Changing a minibinder against a Myroides YbaK domain protein

The binder covered a mixed surface on its target, a YbaK/aminoacyl-tRNA synthetase-associated domain-containing protein from Myroides. That surface included the start of one helix, a tyrosine on another, several lysines, and loops offering both nonpolar side chains and backbone hydrogen bonds. All structures and binding outcomes described here were computed, not measured.

Target sequence: MNHLKVKDYLKSKGFEDRFIEFKESTATVGEAAIAIGCDSDQIAKSITLYAPEEGTAILVVASGNSKIDNKAFKDTFGIKAKMLKYEDVEELVGHKVGGVCPFKVKGSTKIYFDESLKKHQVLYPAGGSANTVVKLKQEELLDLCDFVDWVSVTK

Starting binder sequence: DEEDEELARLFMEIREAFEDGNIEAVFEKLRIFFEKYEKYSGEDDDYYDELEKLTEKLREAYDEGDYESFRKIAIKLLNLLYKYFFYNTI

Co-folded model of the target and the binder:
């Protein structure tokens, strides 16, 4: 159901044709890359972490092969990086694990784009479910999301 | 790496089996997970021990029909699995 809200959003912005539903799973970086036929680093994964305010999350969109740099994250956000528990992802962000994306997230979640994405002209975020993907140019992804700022918090 | 991706796929399959209410599939996929993890790591560790303990408690709760405990243990199990494979899921 959440992927239908993402698809409808993309349709409203003229990007319905970029929403791709697969028969197979795209829930992992590797599965998505195989299904799409792209470099795994072109997967724009959504890393979800606790924010300082209780009941809120930080969503960092980053390249598929990247991982949070704990020191850089702390230097940037002023708090220790602490990823969301499995049970908190849908509640705080509005997407289930395996389909987390920066589209149609809950309003309390703050979206950031990591510099790791700048390597790629074409990126593939999830479409809100474990078998949906969205094909976007980097500039299109930025235009479609209400993000706070760019950050450099991965290695 | 490909081994980490395989274990991440098993995590997602275990989650799906829980959502489908296919408890036999949950235990079968957990068994496969343990076999692959042990082979990959080469020895038991604290993570493996905790995961095994939770799996045993999950089976006990299921066999006893204690669905409240079963649900709580399943959440703990999924949290533990997710924490390990966080960067391989999107």
């Amino acid at each position: 159901m959440n992927h239908l809200k993402v698809k409808d959003y993309l349709k409203s912005k003229g990007f319905e044709d970029r929403f791709i539903e697969f028969k197979e799973s795209t829930a992992t970086v590797g599965e998505a890359a195989i299904a799409i036929g792209c470099d795994s680093d072109q997967i724009a994964k959504s890393i979800t972490l606790y924010a300082p305010e209780e009941g809120t999350a930080i969503l960092v969109v980053a390249s598929g092969n990247s991982k949070i740099d704990n020191k850089a994250f702390k230097d940037t956000f002023g708090i220790k990086a602490k990823m969301l528990k499995y049970e908190d992802v849908e509640e705080l962000v509005g997407h289930k694990v395996g389909g987390v994306c920066p589209f149609k997230v809950k309003g309390s979640t703050k979206i950031y784009f990591d510099e790791s994405l700048k390597k790629h002209q074409v990126l593939y975020p999830a479409g809100g479910s474990a078998n949906t993907v969205v094909k976007l140019k980097q500039e299109e992804l930025l235009d479609l999301c209400d993000f706070v700022d760019w950050v450099s918090v991965t290695k | 790496d490909e081994e980490d991706e395989e274990l991440a796929r098993l995590f997602m399959e275990i989650r799906e089996a829980f959502e489908d209410g296919n408890i036999e599939a949950v235990f079968e996929k957990l068994r496969i997970f343990f076999e692959k993890y042990e082979k990959y790591s080469g020895e038991d560790d604290d993570y493996y021990d905790e995961l095994e303990k939770l799996t045993e408690k999950l089976r006990e709760a299921y066999d006893e029909g204690d669905y409240e405990s079963f649900r709580k243990i399943a959440i703990k199990l999924l949290n533990l699995l997710y924490k390990y494979f966080f960067y391989n899921t999107i």

The 90-residue binder met this surface with its first and fourth helices and its C-terminal tail. Each new design was compared with the working design, meaning the best so far, and only a predicted improvement was carried forward.

1. F34Q replaced a phenylalanine in the binder's second helix that had no lasting contact with the target. The predicted consequence was a loss of binding. Gln34 also stayed off the interface, but contacts shifted elsewhere, and binder Glu19 lost its salt bridge to target Lys96. The phenylalanine may have supported the binder's own fold.

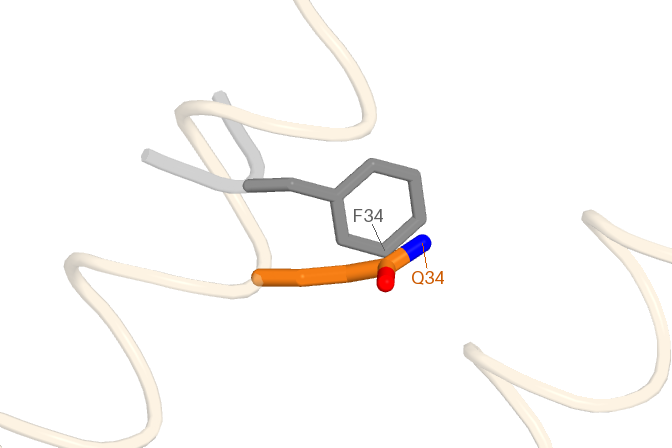
F34Q is shown with the old side chain gray and the new one orange; target residues, blue in close-ups, are too distant to appear here. Only one of the repeated predictions is pictured each time, with dashes for its possible hydrogen bonds; the discussion ignores those that don't recur across predictions.

2. M12I changed a first-helix methionine that rested against target Ala27 and Val97. According to the prediction, the binder became far worse at holding the target. No reliable bound arrangement emerged, so there were no new contacts to inspect. Isoleucine branches near the backbone and perhaps could not reproduce methionine's flexible reach.

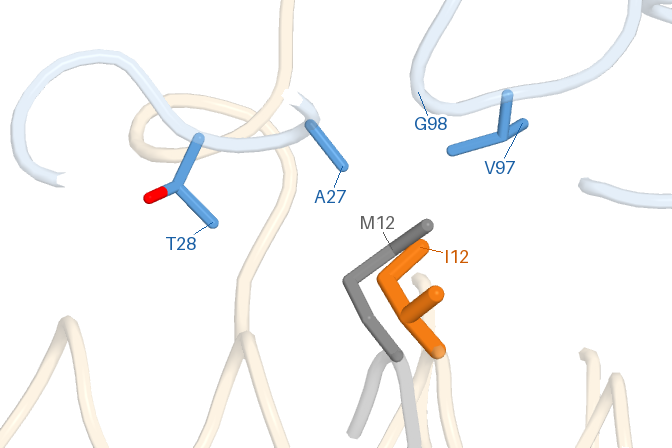
M12I with target Ala27, Thr28, Val97 and Gly98.

3. R9Q changed a first-helix arginine lying against target Glu31. The modelled binder became much stickier toward the target, and this became the working design. Gln9 still touched Glu31, and binder Glu5 gained a hydrogen bond to that residue's backbone. The shorter side chain may have let the helix settle better, though these small shifts hardly explain so large a gain.

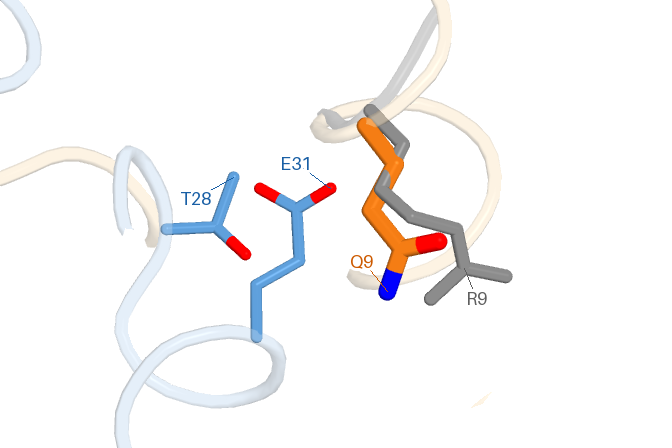
R9Q with target Thr28 and Glu31.

4. A8S+L78V+Y82L altered both contacting helices. Binder Ala8 had grazed target Thr28, Leu78 had touched target Tyr86, and Tyr82 had lain against target Lys85, Tyr86, Val89 and Val97. Predicted binding was far looser, and the binder could not be placed with confidence. Losing the broad ring of Tyr82 is a plausible cause, but no change was tested alone.

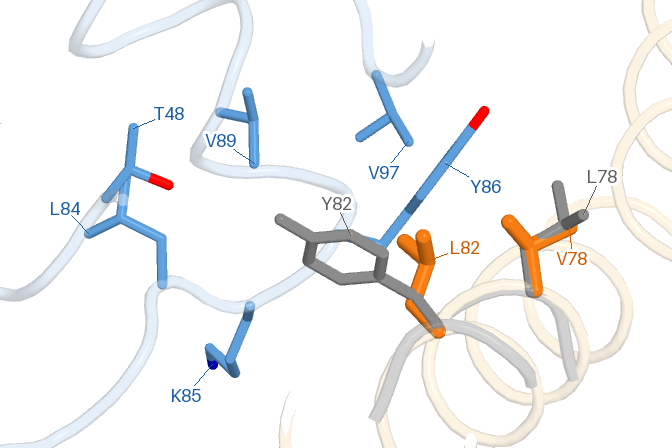
Y82L and L78V, laid onto the earlier design's pose, with target Lys85, Tyr86, Val89 and Val97.

5. I90F changed the binder's last residue, which nestled among target Ala27, Thr28, Val29 and Ile43. Computed affinity fell. Phe90 reached additional target residues, including Ala32 and Ala126, but lost contact with Thr28 and Val29 and a backbone hydrogen bond to Gly99. The rigid ring probably fitted less well despite touching more.

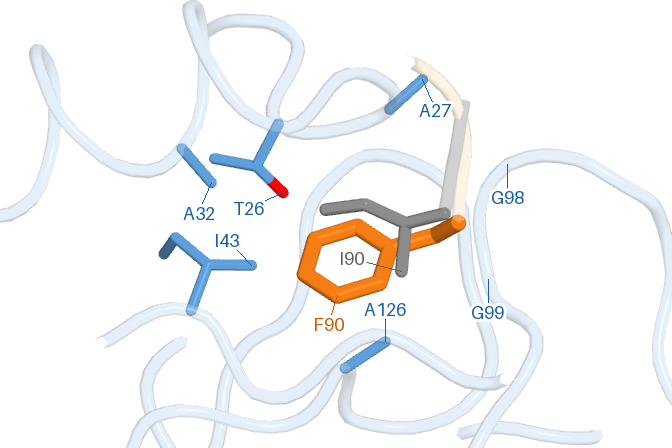
I90F with target Ala27, Ala32, Ile43, Gly99 and Ala126.

6. I90L replaced the same isoleucine in the same niche. Binding was expected to be tighter, and the change joined the working design. Leu90 preserved the backbone hydrogen bonds to target Ala27, Gly98 and Gly99 while adding packing against Lys45, Gly98 and Ala126. Leucine apparently filled the space better without displacing the backbone.

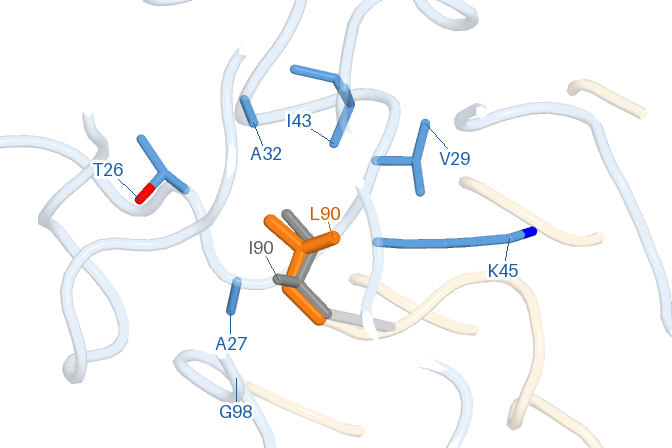
I90L with target Ala27, Val29, Ile43, Lys45 and Gly98.

7. F34Q+I73V+K83Q changed one second-helix and two fourth-helix residues, none in regular contact with the target. The computed result was a large loss of binding. Gln83 just brushed target Lys85, and binder Phe86 parted from target Thr48, which explains little. F34Q had been unfavorable earlier and may have contributed again.

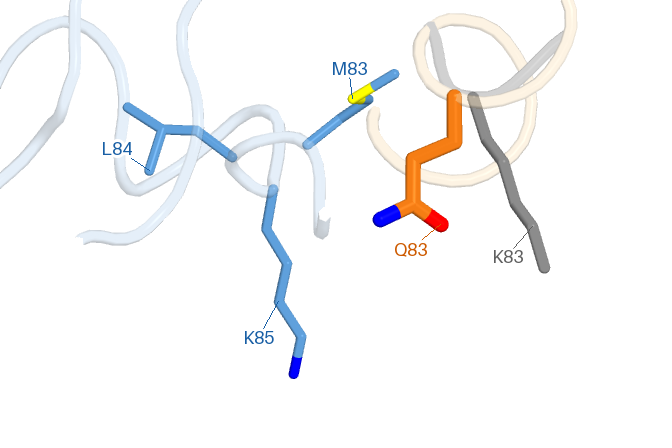
K83Q with target Met83, Leu84 and Lys85.

8. R15Q+K83Q+F86H spanned the first and fourth helices. Binder Arg15 had hydrogen-bonded to target Tyr86 and the Val97 backbone, binder Lys83 had no steady partner, and binder Phe86 had touched target Ile47, Thr48 and Met83. The binder was predicted to hold the target better, and all three changes entered the working design. Gln15 kept both hydrogen bonds, Gln83 stayed free, and His86 touched only target Met83. Shedding positive charge near the target's lysines may have helped, but the credit cannot be assigned to any one change.

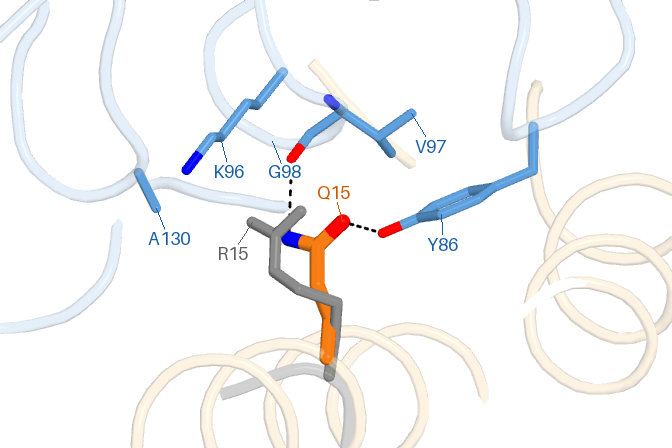
R15Q with target Tyr86, Lys96 and Val97.

9. N88E changed a residue at the end of the fourth helix whose backbone hydrogen-bonded to that of target Val29. The modelled binder was about as sticky as before. Glu88 kept the bond, presumably because it did not depend on the side chain.

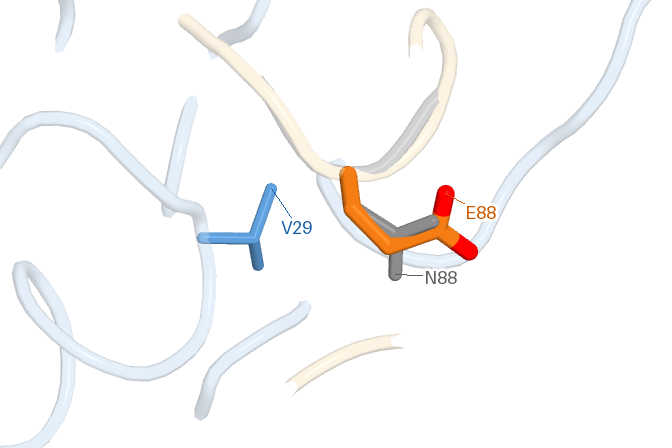
N88E with target Val29.

10. L78W enlarged the fourth-helix leucine beside target Tyr86. Binding was predicted to be looser than in the working design. Trp78 still touched that tyrosine, but binder Phe11 and Gln15 lost their contacts with target Val97. The extra bulk may have nudged the first helix out of place.

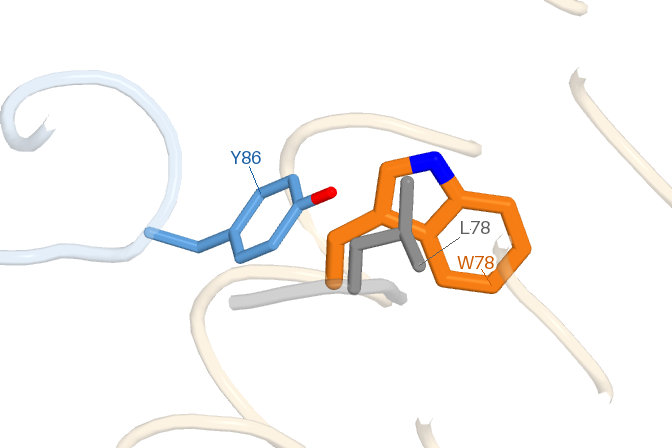
L78W with target Tyr86.

11. I75L changed a fourth-helix isoleucine that leaned on target Glu87. Computed affinity held roughly steady. Leu75 touched target Tyr86 instead, apparently trading one contact for another of similar worth.

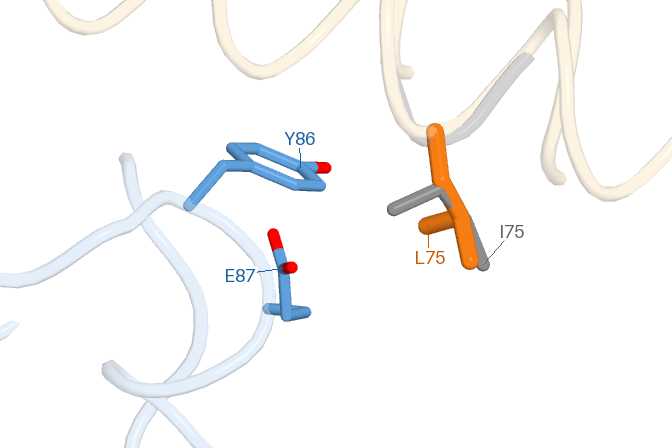
I75L with target Tyr86 and Glu87.

12. N79D changed a fourth-helix asparagine that touched target Lys85 and Tyr86 and hydrogen-bonded to the latter's backbone. Binding was expected to be little different. Asp79 kept these contacts, suggesting that shape mattered more than charge here.

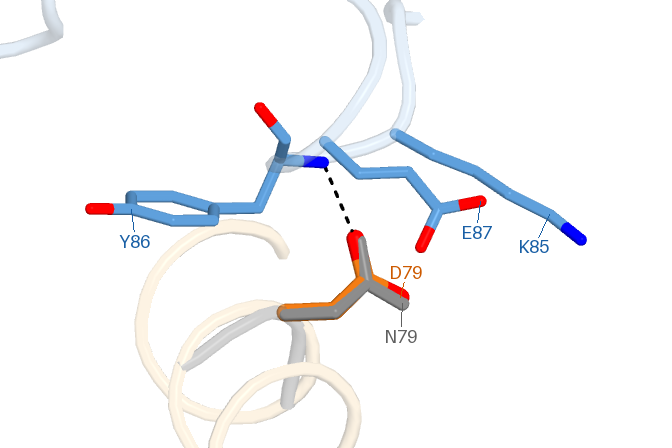
N79D with target Lys85, Tyr86 and Glu87.

13. Y87D replaced a fourth-helix tyrosine lying against target Ile47, Lys67 and Ile68. The prediction showed essentially no difference in binding. Asp87 lost the contacts with target Ile47 and Ile68, but still touched Lys67 and bonded to Lys45 through its own backbone. Attraction to those lysines may have offset the missing ring.

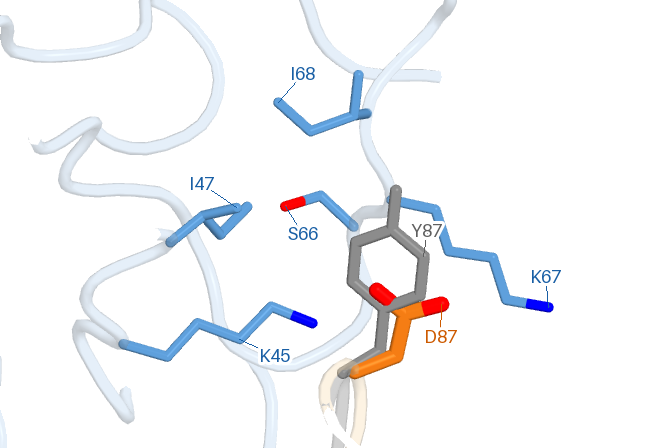
Y87D with target Lys45, Ile47, Lys67 and Ile68.

14. E19D shortened the first-helix glutamate paired with target Lys96. According to the prediction, the binder was no better or worse at holding the target. Asp19 maintained the salt bridge, so either acid seemed long enough.

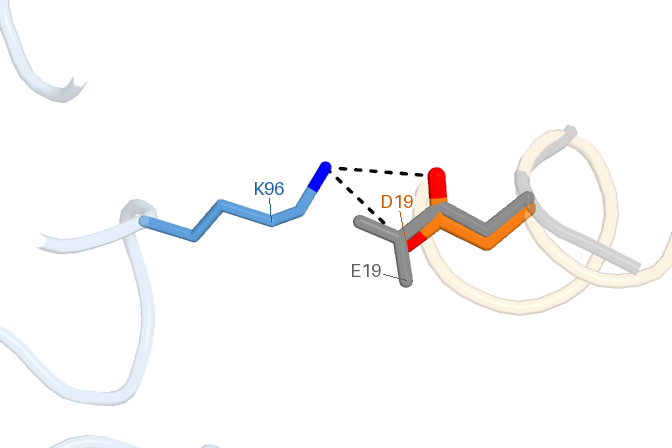
E19D with target Lys96.

15. H86V replaced the fourth-helix histidine resting on target Met83. The modelled binder became far less sticky. Val86 still touched that methionine, but binder Glu5 lost hydrogen bonds to target Thr28 and Gly30, and binder Gln9 left target Glu31. Valine lacks the flat ring of histidine or phenylalanine and suits helices poorly, so it may have shifted the whole binder.

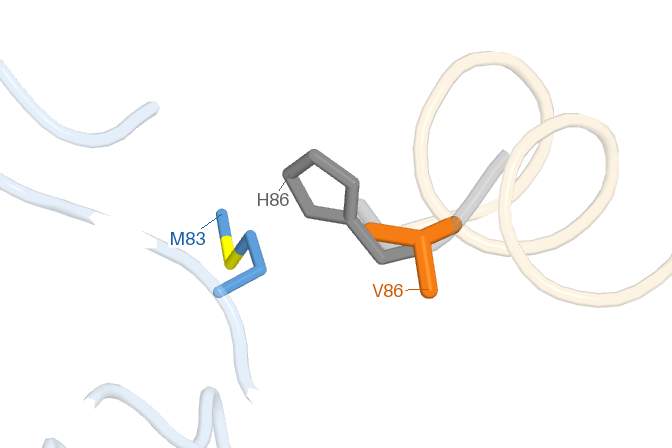
H86V with target Met83.

16. L90M changed the terminal leucine, seated among target Ala27, Thr28, Val29, Ile43 and Ala126. Predicted binding was on par with the working design. Met90 kept the backbone hydrogen bonds and added packing against target Ala32 and Gly98. Its flexible chain probably adapted to the niche more easily than phenylalanine had.

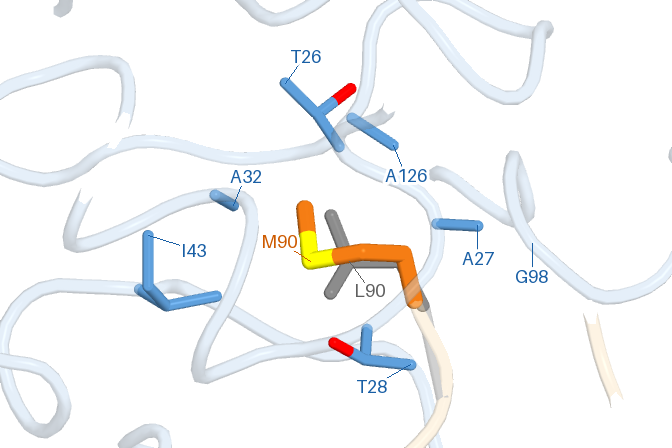
L90M with target Ala27, Ala32, Ile43, Gly98 and Ala126.

17. L78R put a long, charged side chain in place of the leucine against target Tyr86. Computed affinity fell sharply. Arg78 hydrogen-bonded to that tyrosine, while binder Gln15 lost its bonds to both the tyrosine and the target's Val97 backbone. Like tryptophan, arginine seemed to disturb the neighboring helix's contacts.

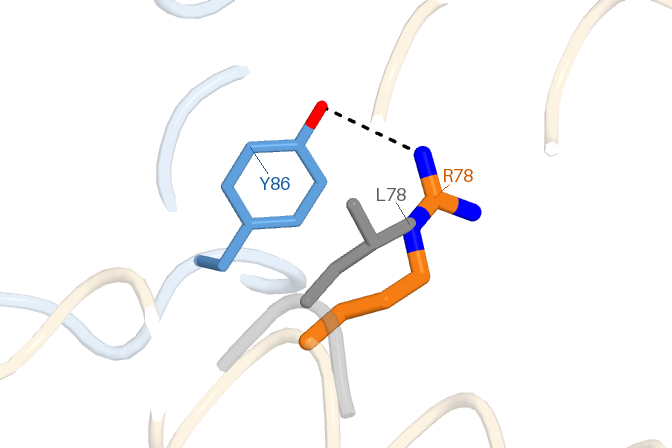
L78R with target Tyr86.

18. E19D+N79D+Y87D combined three earlier changes, at residues whose target partners included Lys96, Tyr86 and Lys67, respectively. Binding was expected to stay about the same. The aspartates behaved much as they had singly, although Asp79 sat near the like charge of target Glu87 and binder Gln83 gained a hydrogen bond to the target's Leu84 backbone. These effects may have been small or may have cancelled.

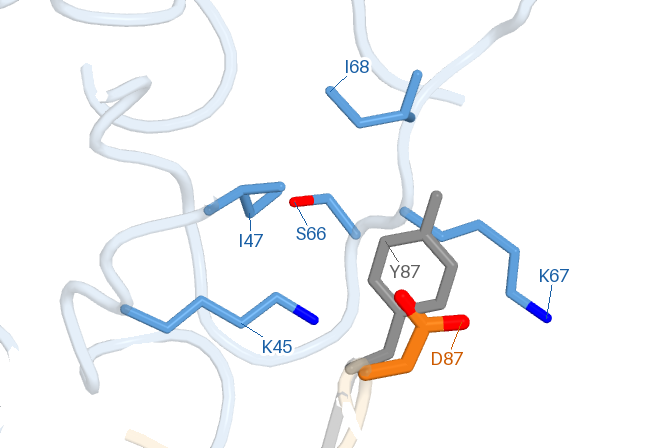
Y87D, from the combined design, with target Lys45, Ile47, Lys67 and Ile68.

The best design overall was design 8, carrying R9Q+R15Q+K83Q+F86H+I90L. It was predicted to bind far better than the starting binder, with a confidently modelled interface.

Final binder sequence: DEEDEELAQLFMEIQEAFEDGNIEAVFEKLRIFFEKYEKYSGEDDDYYDELEKLTEKLREAYDEGDYESFRKIAIKLLNLLYQYFHYNTL

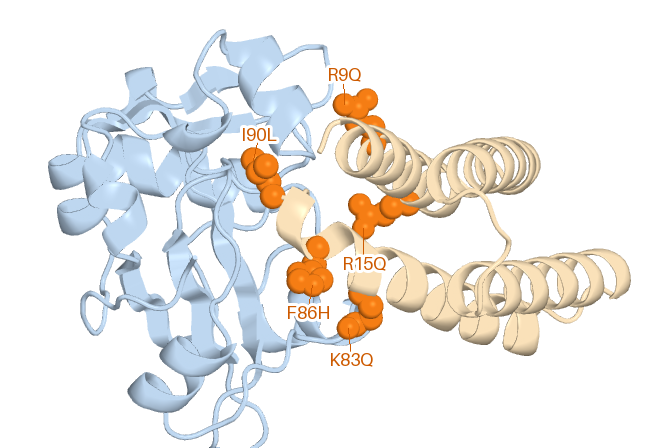
The final complex, with the target pale blue, the binder pale orange and side chains that differ from the start as orange spheres.

For this target, the predictions favored a binder that surrounded target Tyr86 and Val97 with the nonpolar and aromatic side chains of Phe11, Met12, Leu78 and Tyr82, backed by hydrogen bonds from binder Gln15. Along the first helix, they preferred glutamine to arginine at position 9, with Glu5 bonding to the start of a target helix and either acid at 19 facing target Lys96. At the other end, they favored histidine over valine at binder position 86, and leucine or methionine at 90, whose backbone bonded to the target's loops.

Binder positions 75, 79, 87 and 88 tolerated the substitutions tried. The predictions argued against isoleucine at 12, larger residues at 78, phenylalanine at 90, and glutamine in place of Phe34, even though that residue lay away from the interface. New contacts generally did not improve predicted binding when they came at the cost of existing hydrogen bonds from binder positions 5, 15 or 90.